# Design review: a nanobody against an Actinomycetes glutaredoxin domain-containing protein

The starting design was a 125-residue nanobody, modelled with its CDR3 loop lying along a strand of the target, a glutaredoxin domain-containing protein from an Actinomycetes bacterium. All structures and outcomes described here are computed predictions, unverified by measurement.

Target sequence: MNNNYYIDSIILENCPYSIKAENLLKKHNIPINIITVDHDNKHKYKTSQINSFPQLYLKNKLKKDSLLLGGYDDLNYVFTKFKNKQITNKNITQFMNKYKWAKKPTLRLIQLINNNIYE

Starting nanobody: QVQLQESGGGLVQAGGSLRLSCAASGGTFSRYAMGWFRQAPGKEREFVAASNFDGVLTYYADSVRGRFTISRDNAKNTVYLEMNSLKPEDTAVYYCAASRYLRDRDPRASDVRFWGQGTQVTVSS

A model of the two together, with the target as the first chain:
Amino acid sequence: MNNNYYIDSIILENCPYSIKAENLLKKHNIPINIITVDHDNKHKYKTSQINSFPQLYLKNKLKKDSLLLGGYDDLNYVFTKFKNKQITNKNITQFMNKYKWAKKPTLRLIQLINNNIYE
Amino acid sequence: QVQLQESGGGLVQAGGSLRLSCAASGGTFSRYAMGWFRQAPGKEREFVAASNFDGVLTYYADSVRGRFTISRDNAKNTVYLEMNSLKPEDTAVYYCAASRYLRDRDPRASDVRFWGQGTQVTVSS
């Protein structure tokens, strides 16, 4: 189940926060697909929900849907709150209220960042 | 402890075709982006093709685009490289590669976690 998730990372070329996000994910052995956007094309990735880089998505290999996580600060906050921490329903609920995420994708993200990849 | 075993290399005339296979064992194949690199004598190992974790997205070096096709079968833990319209400059040792990190631009050998032992492809003129 947890093997079905990875992070899709849409980065801006030479962006320090895109580099920071990549390094954080690599440090924790999180599977990443990186799509690089030129400065000339950055306007094509502006949406009502995110207009900066990196744009990080939680993806399921078996489904088409995805969850927008946000940028580097959002990713870092998830790690700060949940990597190697005691996970309680109170902490999960507080986090979900802040980000307006559904419970199931939130739990899958927490599992992804806390699971060691055996091999 | 993923182990990668290439097969299908050999000698072929220019304009010919070969199909390389790479069987993976000893780990969870579906957690890796899979790809092929190649190394000609006296040159650094260079990217050829890659397939993302679900096989939907594929990336190719410009020198092989339109001639080579990568595919993967997660049920068989195998990645394939179909090579058509082969040229003498395609002569190299071809390496299967597994990585947790896939890039659409400038895929890096340094991102590769596991390498196969390589299979020789020789294209005669």

Numbering runs sequentially along each chain rather than by an antibody scheme. Binder residues R100, L102 and D104 paired backbone to backbone with target I32 and I34, much as a strand joins a sheet. Binder Y101 rested on target K26 and I32, while binder R103 and D111 formed salt bridges to target helix residues E22 and K26, respectively. From CDR2, F53 lay against target Y6, P31, I32 and K61.

## Y101F and R105L

Given Y101F and R105L in CDR3, the model expected greatly diminished binding. Y101 had hydrogen-bonded to the backbone of target K26, and R105 had formed a salt bridge with target D38. The edits removed the hydroxyl and the charge, and either loss may have mattered. The mutant could not be placed reliably.

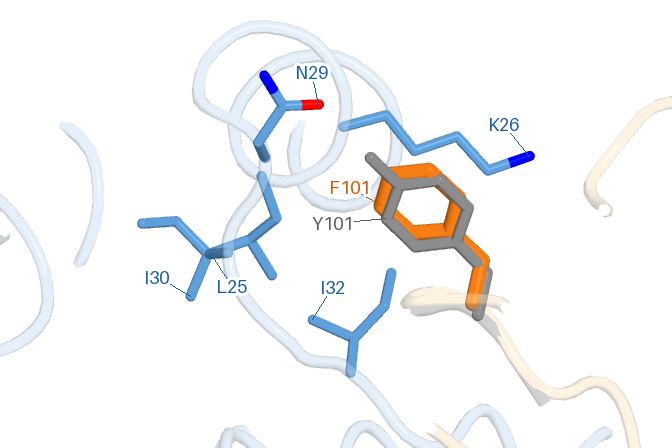
Y101F is shown near target K26 and I32, with the old side chain gray, the new one orange and target residues blue. In every panel, a dashed line is a polar contact in that particular model; some don't hold up in repeat predictions, and the text doesn't count them.

## L102Y

Swapped into the starting design, L102Y boosted predicted binding and was carried forward. Tyrosine kept this CDR3 position's backbone bonds to target I32 and I34 and added contact with target N33, suggesting that the ring covered the strand better.

Elsewhere, binder R105 switched its salt bridge from target D38 to E13, and binder R108 gained one with target E22. Binder Y59 lost its hydrogen bond to target N33, and binder D54 left target K61.

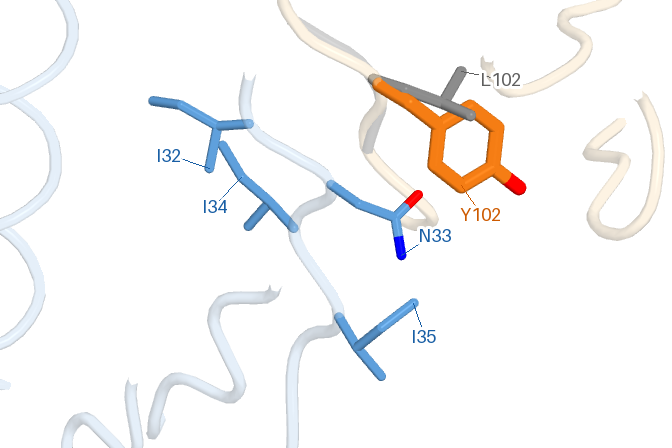
L102Y is shown beside target I32, N33, I34 and I35.

## Y101P and Y102W

The model said Y101P with Y102W greatly weakened the interface relative to the best design so far, and it found no dependable pose. Both tyrosines had contacted the target strand. Proline may have distorted the paired backbone, but its effect could not be separated from that of the larger tryptophan.

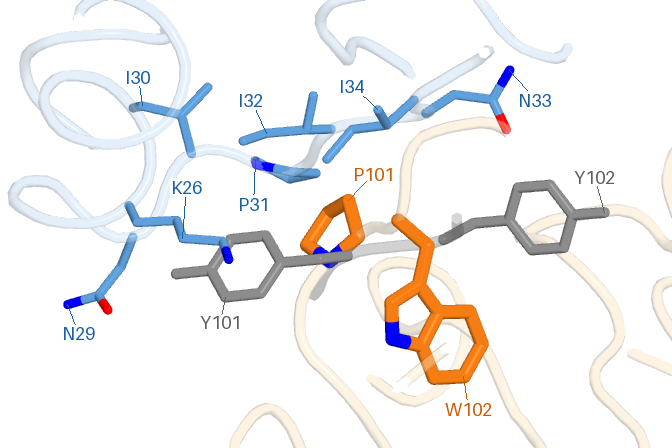
Y101P and Y102W are laid onto the earlier design's pose, near target K26, I32, N33 and I34.

## T28I and R103W

With T28I in CDR1 and R103W in CDR3, expected binding fell sharply. T28 had no stable target contact by this stage, whereas R103 had bridged to target E22 and leaned on target I34. Losing that charge pair is a plausible cause, though the edits came together and the mutant's placement was uncertain.

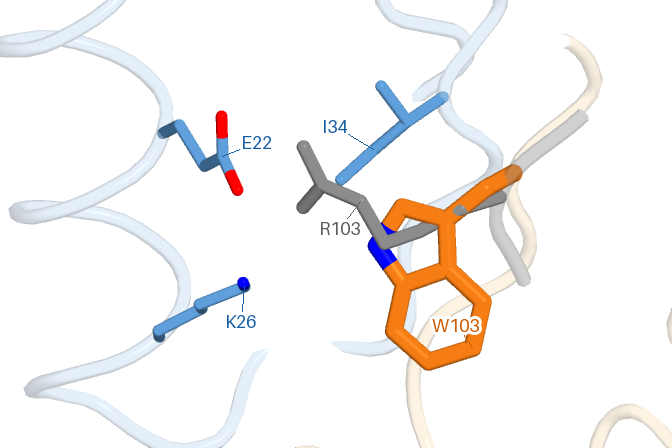
R103W is shown with target E22, K26 and I34.

## Y101E and D104E

Introduced into the best design so far, Y101E and D104E severely impaired predicted binding, leaving no trustworthy pose. The first edit put a charge where a ring had covered target K26 and I32. The second lengthened an aspartate that had hydrogen-bonded to target T36. Either could have spoiled the fit.

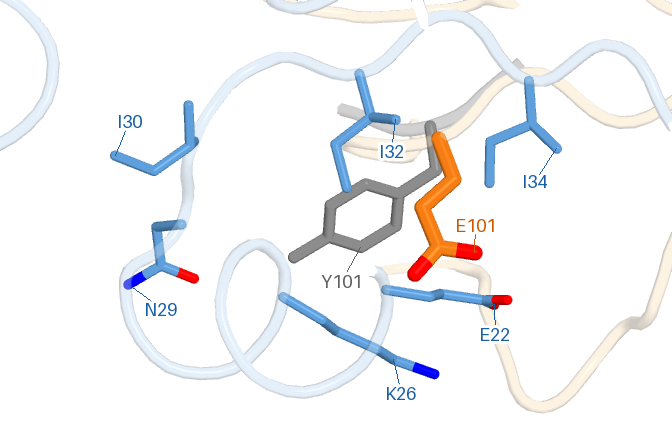
Y101E is shown among target E22, K26, I32 and I34.

## R100W

According to the model, R100W in CDR3 weakened the interface. Tryptophan kept the backbone bond to target I32 and added contact with target N29, so the contacts did not explain the decline.

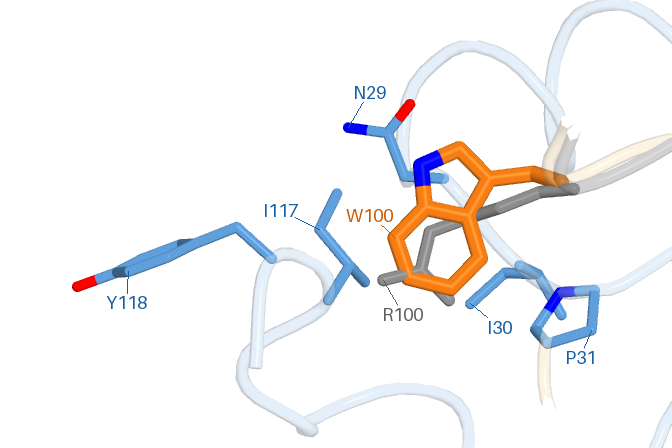
R100W is shown near target N29, I30 and P31.

## Y102R

Given Y102R, the model expected much poorer binding and could not settle on a pose. Tyrosine had lain against target N33 in the middle of the paired strand. A flexible, charged side chain probably suited this isoleucine-rich stretch less than leucine or tyrosine did.

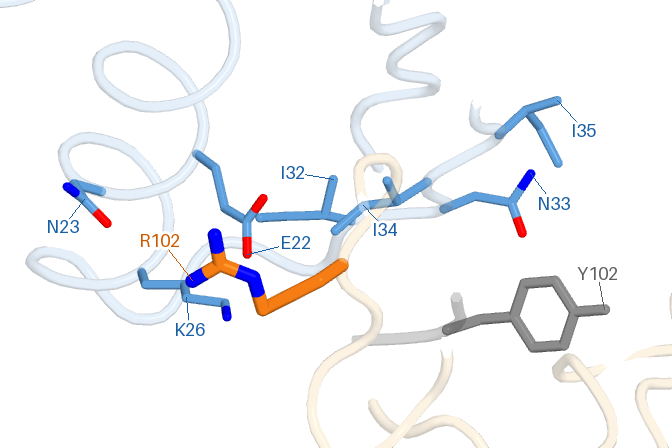
Y102R is laid onto the earlier design's pose, beside target I32, N33, I34 and I35.

## N52L

Placed in CDR2 of the best design so far, N52L badly impaired predicted binding. Asparagine had only grazed target N33, and leucine pressed against it. However, binder Y102 lost that same residue, and binder F53 lost target P31 and I32. Leucine apparently gained its contact by displacing more useful neighbours.

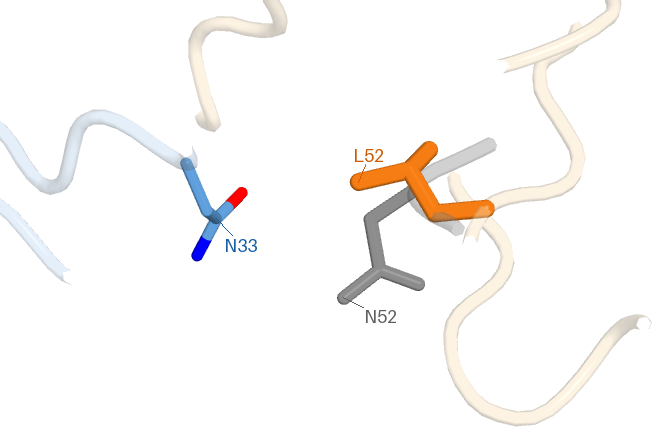
N52L is shown next to target N33.

## R31S and R100M

The model said R31S with R100M strengthened the interface, and both edits were carried forward. In CDR1, R31 had rested on target N3, whereas serine only brushed target N3 and K61. Methionine kept the backbone bond to target I32 and settled against the target loop at N29, I30 and P31. Its slim, flexible side chain may have followed that loop better than charged arginine or rigid tryptophan, although this mutant alone could not assign credit.

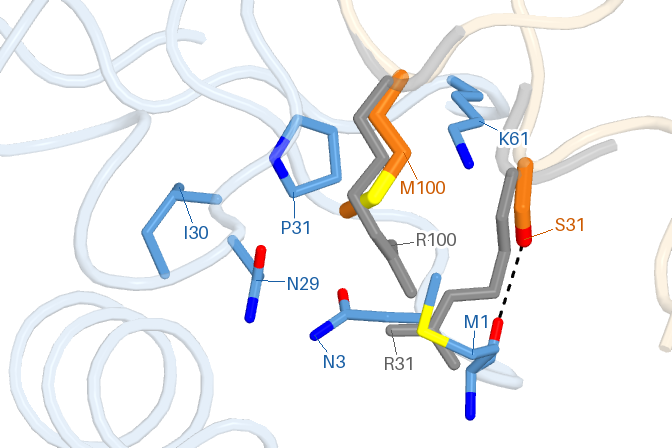
R100M and R31S are shown with target N3, N29, I30, P31 and K61.

## Y102W and R105D

With Y102W and R105D, expected binding dropped below that of the new best design. Tryptophan preserved the backbone pairing but touched target I35 instead of N33. Aspartate stayed against target T36 but lost the salt bridge to target E13, bringing negative charge toward an acidic patch. Either edit could have been responsible.

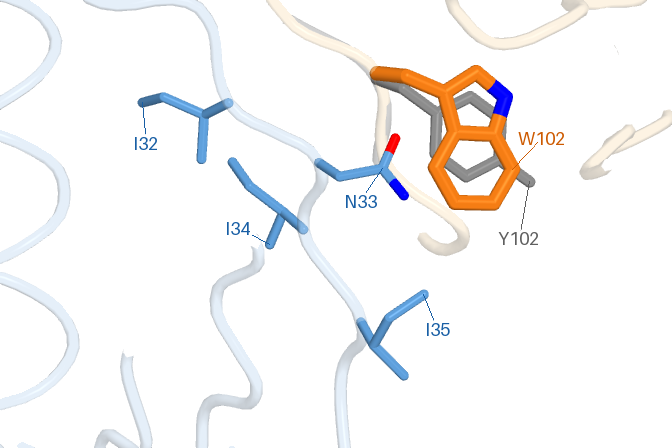
Y102W is shown along target I32, N33, I34 and I35.

## N52S and R105M

Swapped into the best design so far, N52S and R105M impaired modelled binding. N52 had by now formed a hydrogen bond to target N33, which the shorter serine scarcely reached. Methionine touched target E13 and T36 but could not replace arginine's salt bridge. The cost probably lay in one or both polar losses.

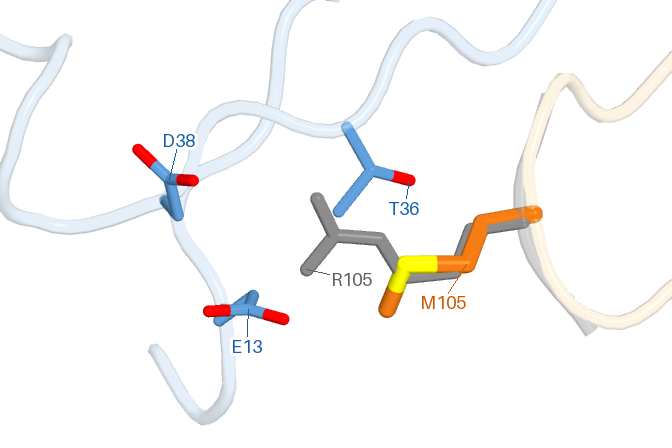
R105M is shown with target E13, T36 and D38.

## S31R

The model said S31R left the interface about as strong as before, so serine stayed. Restoring arginine recovered contact with target N3 without evident benefit. This reversal pointed to R100M as the source of the earlier paired gain.

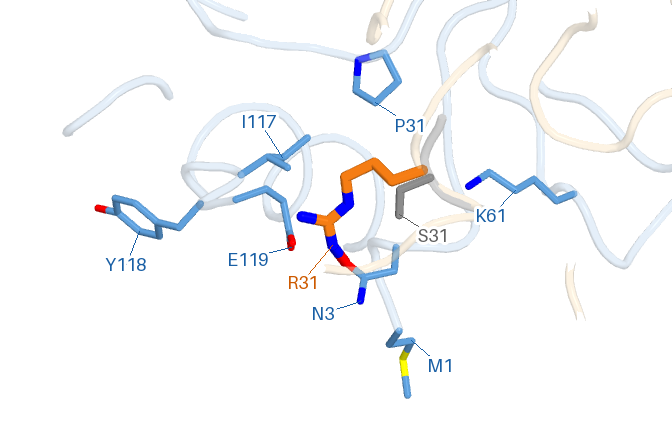
S31R is shown near target N3, P31 and K61.

## Y32F

Given Y32F in CDR1, the model expected essentially unaltered binding, and the edit was not kept. Neither ring made lasting contact with the target. Binder R105 gained a salt bridge to target D38, with no clear overall advantage.

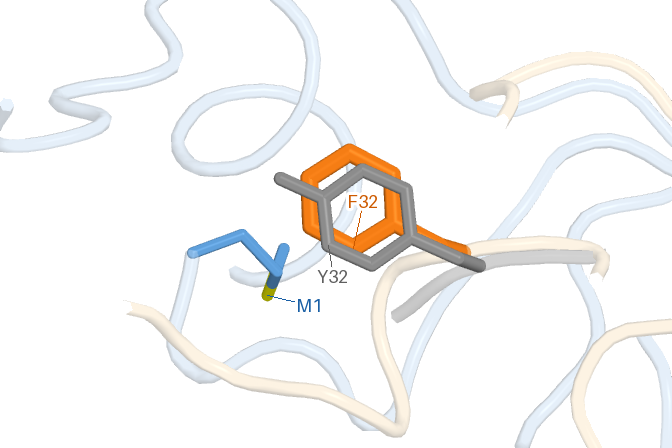
Y32F is shown with target M1.

## Y102F and D111R

Added to the best design so far, Y102F and D111R sharply reduced predicted binding, and no reliable pose emerged. Phenylalanine removed the hydroxyl from the ring that had met target N33. In CDR3, D111 had paired with target K26, which already lay near binder R103 and R108. Another arginine there could have been repulsive, but neither edit was tested alone.

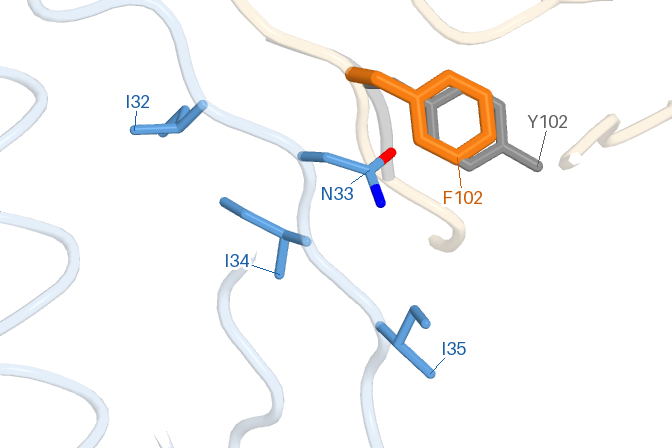
Y102F is shown beside target I32, N33, I34 and I35.

## D104G

In the model, D104G greatly weakened the interface. Aspartate had paired with the backbone of target I34, rested on target I35 and T36, and hydrogen-bonded to both the backbone and side chain of the latter. Glycine held none of these contacts steadily, suggesting that the aspartate side chain had also kept the backbone in place.

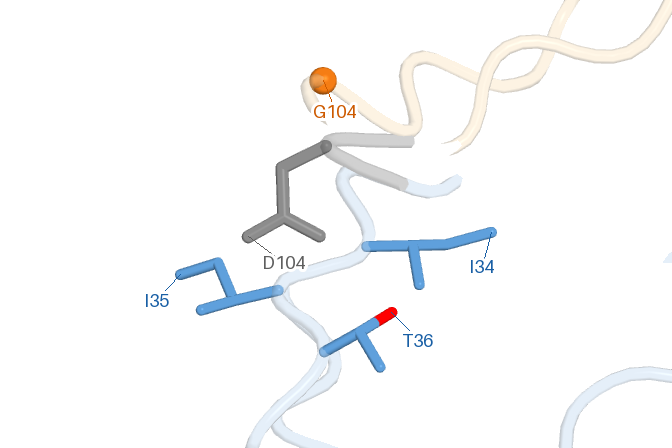
D104G is shown with target I34, I35 and T36.

## The best design: R31S, R100M and L102Y

The best design overall carried R31S, R100M and L102Y. Its predicted binding was far better than the starting design's, although the model was only moderately sure of the interface.

Final nanobody: QVQLQESGGGLVQAGGSLRLSCAASGGTFSSYAMGWFRQAPGKEREFVAASNFDGVLTYYADSVRGRFTISRDNAKNTVYLEMNSLKPEDTAVYYCAASMYYRDRDPRASDVRFWGQGTQVTVSS

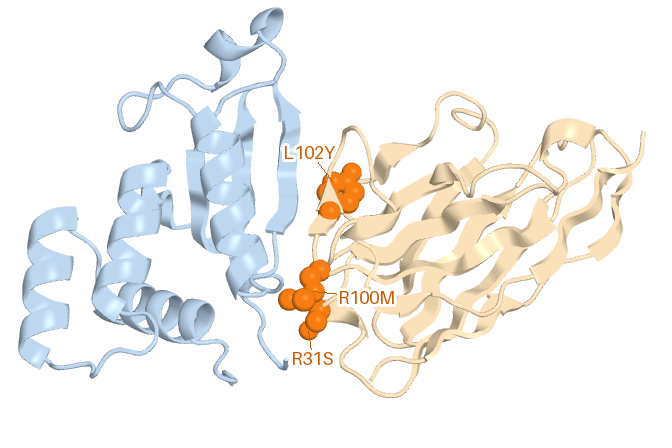
The whole final complex is shown with the target pale blue, the binder pale orange and side chains that differ from the start as orange spheres.

## What this target wants from a binder

The predictions favored a CDR3 backbone paired with target I32 and I34. Along it, they preferred methionine at binder position 100 against the target loop, tyrosine at 102 over target N33, and aspartate at 104 to engage target T36. In CDR2, they favored asparagine at 52, which could bond to target N33 while leaving binder F53 seated. Binder positions 31 and 32 tolerated the edits tried.

Evidence from paired edits, and thus less certain, supported keeping binder Y101 and the complementary charges: binder R103 with target E22, binder R105 with target E13, and binder D111 with target K26. The clearest binder substitutions to avoid were tryptophan at 100, arginine at 102, glycine at 104 and leucine at 52, each of which lowered predicted binding on its own.